The target was the hydrogenase maturation nickel metallochaperone HypA from Dethiobacter alkaliphilus.

Target sequence: MHELSLISEVIEQVSRDACERGIEKVNSVTLTIGSLSHVQPDSLQFCFDLAKQQTILHDAALEIIKKEGNQLEIVEYEGEQAHGEHSC

Starting nanobody, numbered sequentially along the chain: EVQLVESGGGLVQPGGSLRLSCAASGGTFSDNIMGWFRQAPGKEREFVAAISIELGLTAYADSVKGRFTISADNSKNTAYLQMNSLKPEDTAVYYCAKLNLAGYIDWGQGTLVTVSS

This is the structural model for those sequences.
Amino acid sequence: MHELSLISEVIEQVSRDACERGIEKVNSVTLTIGSLSHVQPDSLQFCFDLAKQQTILHDAALEIIKKEGNQLEIVEYEGEQAHGEHSC
Amino acid sequence: EVQLVESGGGLVQPGGSLRLSCAASGGTFSDNIMGWFRQAPGKEREFVAAISIELGLTAYADSVKGRFTISADNSKNTAYLQMNSLKPEDTAVYYCAKLNLAGYIDWGQGTLVTVSS
């Protein structure tokens, strides 16, 4: 399991939820990573900046917060509502 | 063990151009995700550009979009950064980065780019 696979799942989940809520552009994503995981923050950032291209997250900033535990979780994301027609 | 050999840094006047190269050797490569970061004096290291030939993706920091172009030659495990329209604020040590199989970044030693009249 690699940071690219983790980040791809984050982007997919955020994109799906944003579409259901009528959000057309994501401006930020906040993740927590467990202090016991071997997930590297710099590697997540590298993968996020590459994988977000051609998605509604293309302009988004990624914030990573370390917490106790061993899991990666999406804490929140912030985006802009659609002003007209949109589709998932 | 992966070794990253950077070249192409130097002193250039504002508006000038430089091309950086980073050749990766040794180690095992599963995907050629390569990129560039830079660190100016007194600042934290910041992302500049990344490329994956296999995914067909490139990414750039907003501060360099339209001026810098990243490319790669997978047969040589080499990434290139073409830097055009250079500005004094582009002055930094530029580090090549490669994502390894374990999910860590292998870093080059850095090449200094100075943009000054």

All structures and binding effects described here were computed, not measured.

The first step changed the binder's Ile105 to Tyr, in CDR3, and in a word the predicted result was worse. Neither version could be placed confidently on the target, so no contacts explained the difference. The starting design remained the reference.

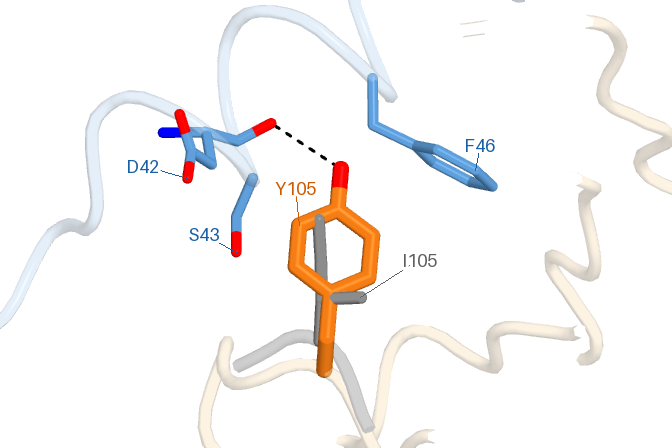
Ile105 to Tyr is shown with target Asp42, Ser43 and Phe46, with the old side chain gray, the new one orange and the target's residues blue. Dashes in these pictures mark polar contacts in a single prediction; the description keeps to bonds found in a majority of the models.

For this binder, changing Leu55 to Trp in CDR2 greatly helped predicted binding. The uncertain placement gave way to a defined one, with Trp55 lying against Leu4 on a target helix. The broad indole ring probably covered that hydrophobic side chain well enough to anchor the loop. This variant became the reference.

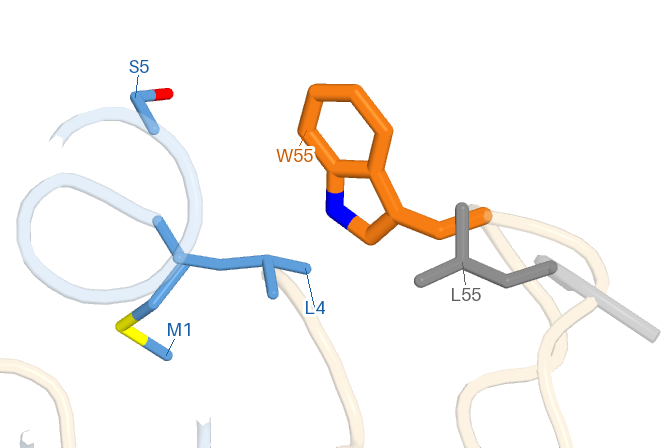
Leu55 to Trp is shown with target Met1, Leu4 and Ser5.

The next step combined Ser52 to Leu, Trp55 to Leu and Leu57 to Ile in CDR2 with Leu101 to Asp in CDR3, and it badly impaired modelled binding. Position 55 let go of the target's Leu4, while position 57 traded Leu4 and Leu50 for the polar Gln53. Leu52 only grazed target Leu50, as serine had, and Asp101 brushed target His2. The binder's Ile33 also lost Met1, and its Tyr104 lost a hydrogen bond to Gln40. Removing the tryptophan was a plausible culprit, though this step could not separate the changes. All were dropped.

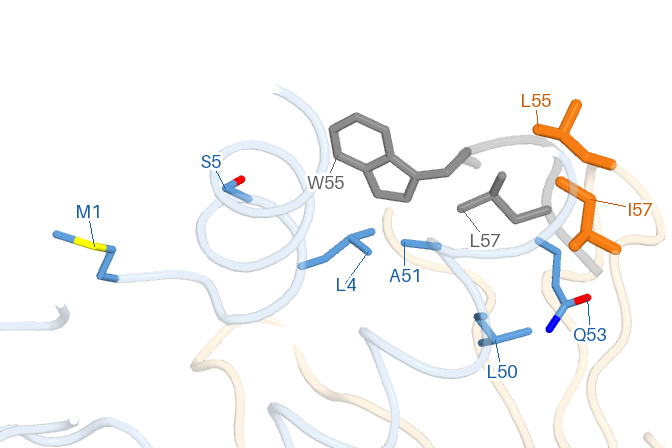
Leu57 to Ile and Trp55 to Leu are shown with target Met1, Leu4, Ser5, Leu50, Ala51 and Gln53.

According to the prediction, the Leu99 to Ile variant bound less well than the reference. Both isomers at this CDR3 position rested on the target's Met1, Ser43 and Phe46, so the contacts did not account for the loss. Leucine stayed.

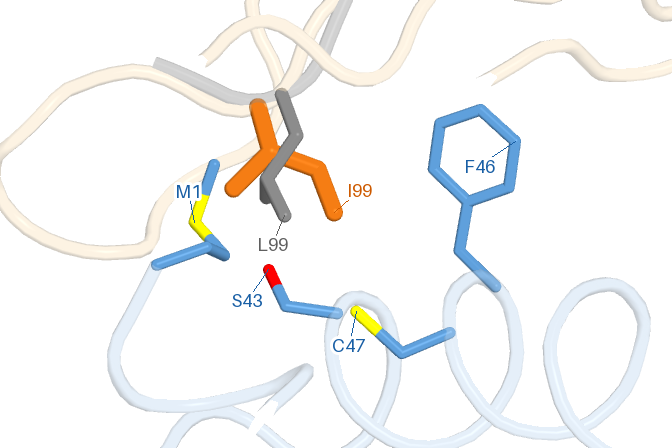
Leu99 to Ile is shown with target Met1, Ser43, Phe46 and Cys47.

Once Ile33 to Val was in CDR1, expected affinity was higher. Isoleucine had touched the target's Met1, Leu4 and Phe46, whereas valine sat against Phe46 and Leu50, and the binder's Leu99 came away from Phe46. Being shorter by one carbon may have let the side chain settle more comfortably against that helix. Val33 joined the reference.

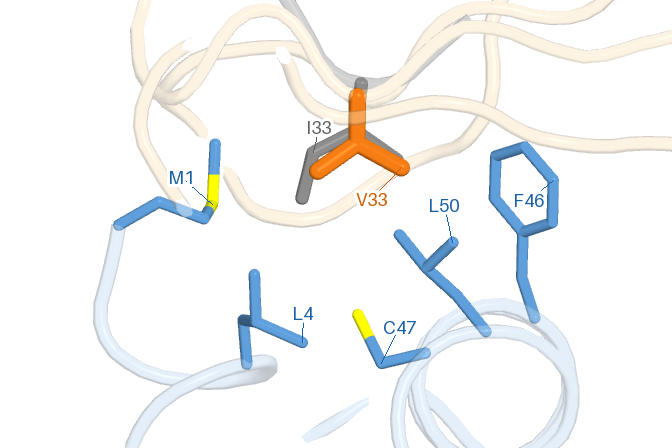
Ile33 to Val is shown with target Met1, Leu4, Phe46, Cys47 and Leu50.

Ala50 to Phe and Leu57 to Gly in CDR2 came together with Gly103 to Ile and Tyr104 to His in CDR3, and the prediction was much worse. No reliable binding arrangement remained. In the reference, Ala50 had met the target's Phe46 and Leu50, and Leu57 had covered Leu50 and Ala51. The Gly103 backbone had hydrogen-bonded to Ser43, and Tyr104 had both leaned on and hydrogen-bonded to Gln40. With all these sites altered, no single change could be blamed, and none was kept.

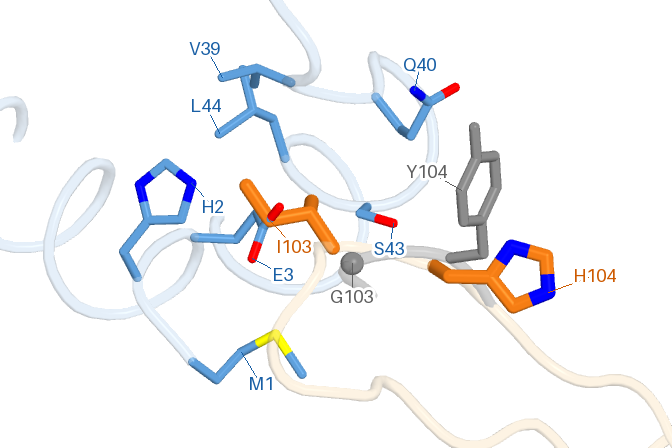
Gly103 to Ile and Tyr104 to His are laid onto the earlier design's pose, with target residues including Met1, Gln40 and Ser43.

On its own, Leu57 to Ser severely hindered this binder's computed binding. Leucine had lain across the target's Leu50 and Ala51, and with serine the nanobody no longer docked convincingly. A short hydroxyl-bearing side chain presumably could not replace that nonpolar cover, so Leu57 was retained.

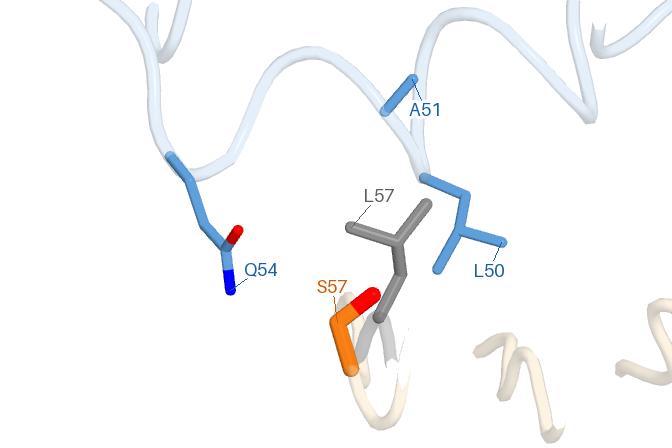
Leu57 to Ser is shown with target Leu50, Ala51 and Gln54.

The following step joined Ser52 to Asn and Thr58 to Val in CDR2 with Leu99 to Ile and Leu101 to Asp in CDR3, and it improved predicted binding. Asn52 settled against the target's Leu4, which serine had only skimmed. Ile99 kept Ser43 and exchanged Met1 for Phe46. Val58, like threonine before it, stayed at the fringe of Leu50 and Gln53, and position 101 had no lasting contact in either form.

The whole set entered the reference, with no way to assign the credit. Leu99 to Ile had been unfavorable alone, so either its effect depended on its surroundings or the other changes outweighed it.

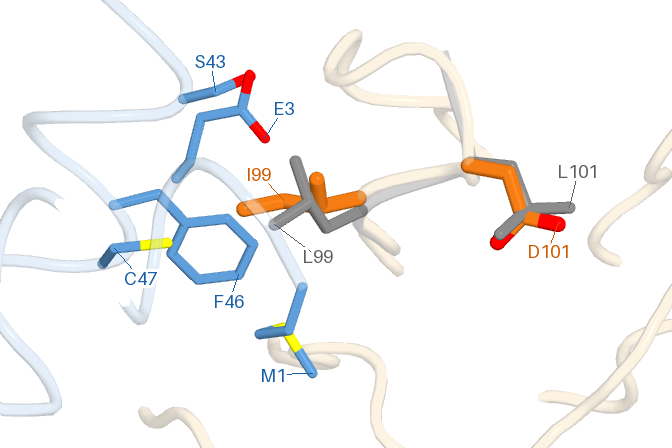
Leu99 to Ile and Leu101 to Asp are shown with target Met1, Glu3, Ser43, Phe46 and Cys47.

The Val33 to Leu variant was predicted to bind far more weakly than the reference. Leucine kept the target's Phe46 and Leu50, gave up Leu4 and reached Met1 and Cys47, while the binder's Ile99 also picked up Met1. New contacts were therefore no guarantee of a better fit. Since valine had also beaten isoleucine, the likeliest reading was that space here was limited. Valine stayed.

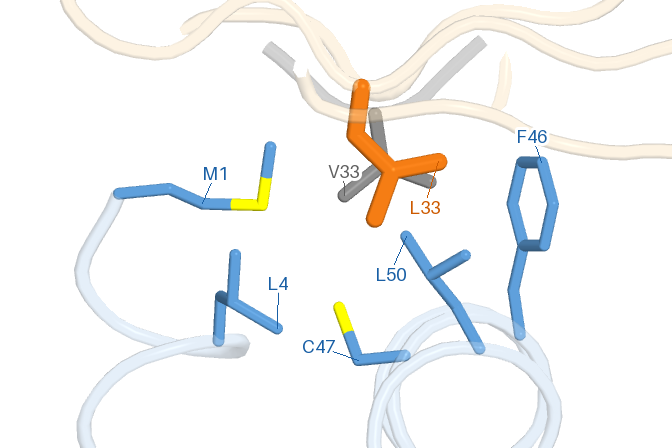
Val33 to Leu is shown with target Met1, Leu4, Phe46, Cys47 and Leu50.

With Ile105 to Gln in the sequence, expected affinity was much lower. Isoleucine had rested along the target helix at Asp42, Ser43 and Phe46, and the glutamine variant found no dependable placement. Although Asp42 and Ser43 are polar, an amide was apparently a poor substitute for hydrocarbon beside the Phe46 ring. The change was discarded.

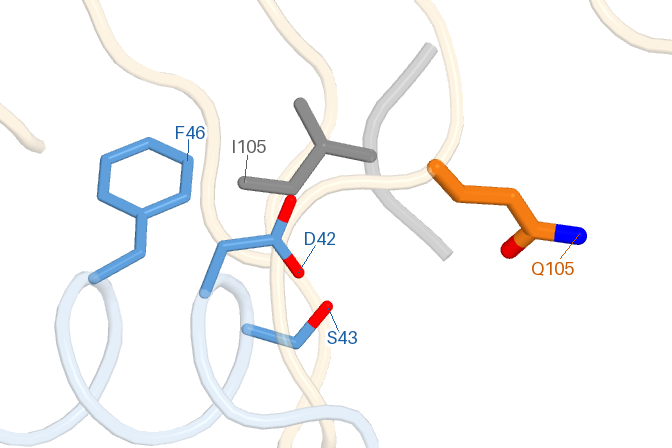
Ile105 to Gln is laid onto the earlier design's pose, with target Asp42, Ser43 and Phe46.

For Ala50 to Asn, the computed verdict was far worse. Asparagine kept alanine's contacts with the target's Phe46 and Leu50 and added a hydrogen bond to the Phe46 backbone. However, the binder's Leu57 lost Ala51 and its Ala97 lost Phe46. The larger, polar side chain may have pushed its neighbors off the helix, at a cost the new bond could not repay. Alanine remained.

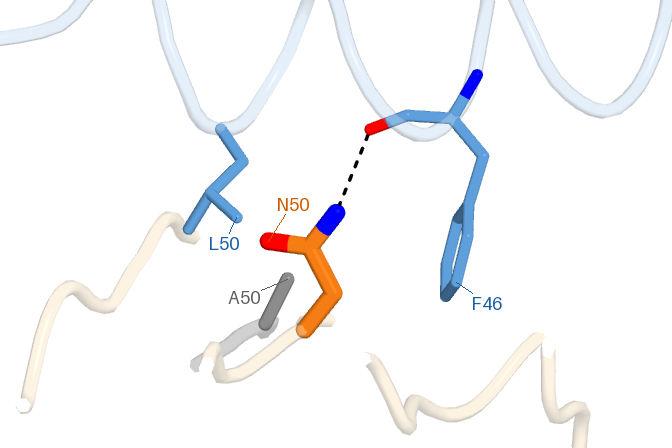
Ala50 to Asn is shown with target Phe46 and Leu50.

Ile105 to Met was essentially neutral for this binder's predicted binding. Methionine met the same target residues, Asp42, Ser43 and Phe46. Set beside the tyrosine and glutamine results, this suggested that the site favored a medium-sized nonpolar side chain, branched or not. The reference kept isoleucine.

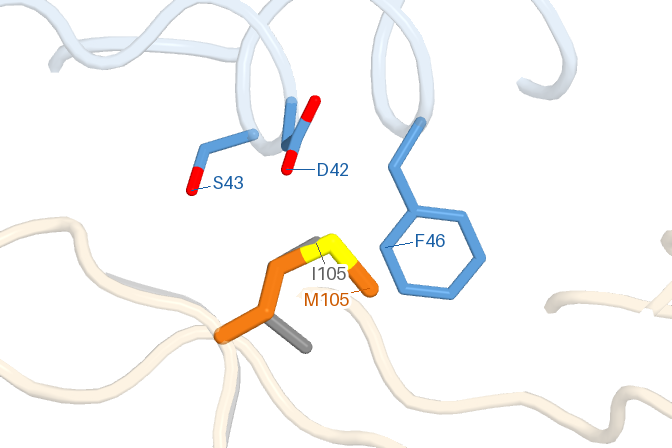
Ile105 to Met is shown with target Asp42, Ser43 and Phe46.

Gly103 to Glu deserved a look because it sharply impaired modelled binding. Glycine had made a backbone hydrogen bond to the target's Ser43, and with glutamate the complex became uncertain. Glycine lets a loop approach closely and bend in ways other residues resist, so added bulk, backbone strain or charge could each have been responsible. Gly103 stayed.

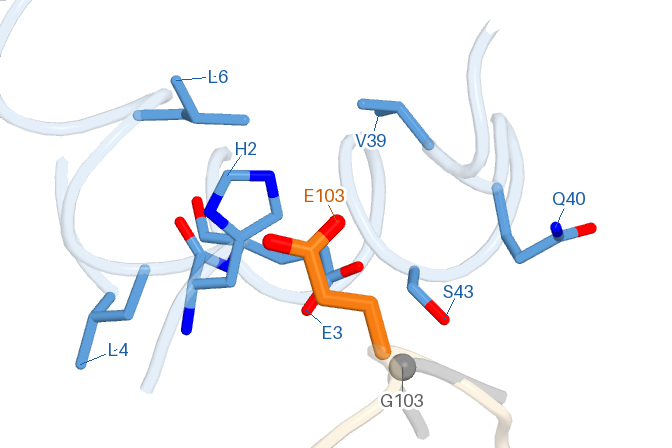
Gly103 to Glu is laid onto the earlier design's pose, with target residues including Glu3, Gln40 and Ser43.

Another step combined Asn32 to Asp in CDR1, Ala50 to Asp and Ile51 to Leu in CDR2, and Gly103 to Ala, giving a variant predicted to bind far worse than the reference. It could not be positioned with confidence. Asn32 had made no regular contact and Ile51 had only brushed target Leu50, so suspicion fell on the charge introduced beside Phe46 and Leu50 and on the loss of glycine at Ser43. Neither was isolated here, and the set was dropped.

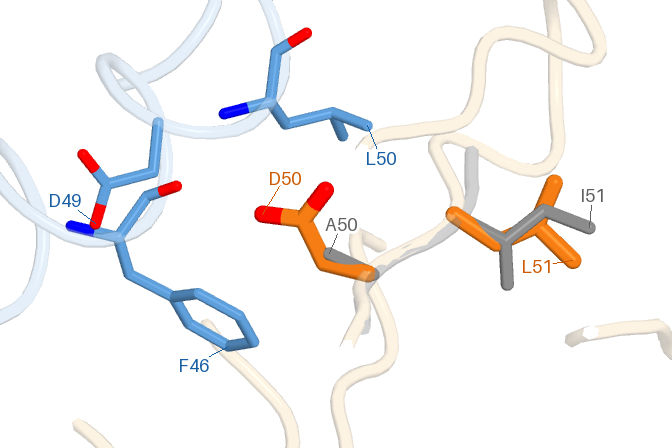
Ala50 to Asp and Ile51 to Leu are laid onto the earlier design's pose, with target Phe46, Asp49 and Leu50.

Once Trp55 to Phe, Leu57 to Phe, Gly103 to Lys and Ile105 to Ala were all in place, expected affinity fell steeply. Again no trustworthy arrangement emerged. Trp55 had spanned the target's Leu4 and Ser8, Leu57 had covered Leu50 and Ala51, and Gly103 and Ile105 had held the stretch from Asp42 to Phe46. Disturbing CDR2 and CDR3 together probably removed too much support, though the individual costs were unknown. The reference was unchanged.

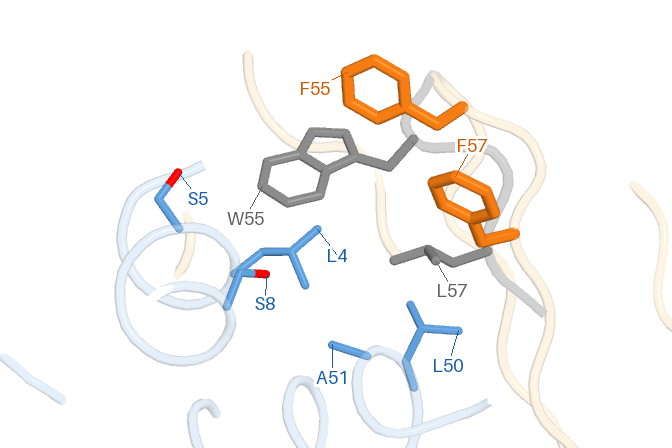
Leu57 to Phe and Trp55 to Phe are laid onto the earlier design's pose, with target Leu4, Ser5, Ser8, Leu50 and Ala51.

The prediction for Asn32 to Ala was, in a word, better. Asparagine had lacked a stable contact, and alanine only lightly touched the target's Met1, but the binder's Val33 and Ile99 both gained Met1. The benefit may thus have been indirect, with a smaller residue letting the loops close around the start of the target chain. It came even though the binder's framework Asp62 now lay near the like-charged target Asp59. Ala32 was carried forward.

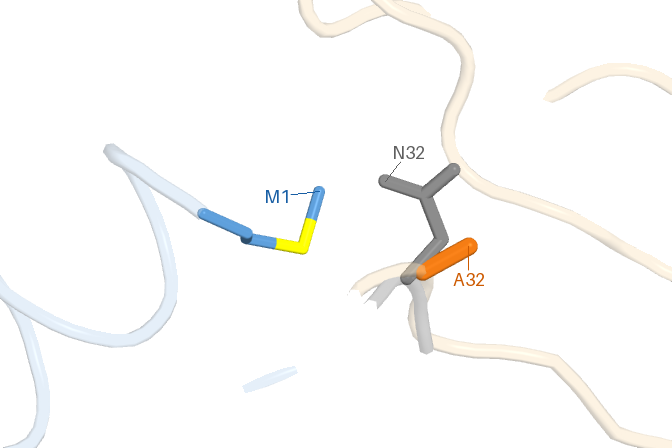
Asn32 to Ala is shown with target Met1.

That variant was the best overall, with a confidently modelled interface and far better predicted binding than the start. It carried Ala32, Val33, Asn52, Trp55, Val58, Ile99 and Asp101.

Final sequence: EVQLVESGGGLVQPGGSLRLSCAASGGTFSDAVMGWFRQAPGKEREFVAAINIEWGLVAYADSVKGRFTISADNSKNTAYLQMNSLKPEDTAVYYCAKINDAGYIDWGQGTLVTVSS

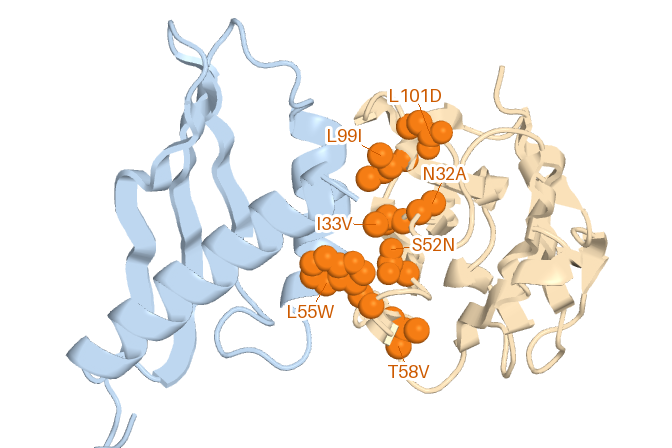
The whole final complex is shown with the target pale blue, the binder pale orange and the side chains that differ from the start as orange spheres.

Taken together, the predictions favored closely fitted, mostly nonpolar cover over the target's Phe46, Leu50 and Leu4. Phe46 was the hub, surrounded by the binder's Val33, Ala50, Ala97, Ile99 and Ile105 and by framework Phe37 and Phe47. Small side chains did best at binder positions 33 and 50, isoleucine or methionine suited 105, and leucine at 57 bridged Leu4, Leu50 and Ala51. The large ring of Trp55 was favored over Leu4, Ser5 and Ser8, with Asn52 also against Leu4.

Around that core, the models placed hydrogen bonds from the binder's Gly103 backbone to Ser43, from Tyr104 to Gln40 and from Asp31 to the Met1 backbone, and they preferred alanine to asparagine at position 32. They argued against enlarging Val33, putting polar side chains at 50, 57 or 105, and replacing Gly103, even where a change offered an extra contact or hydrogen bond.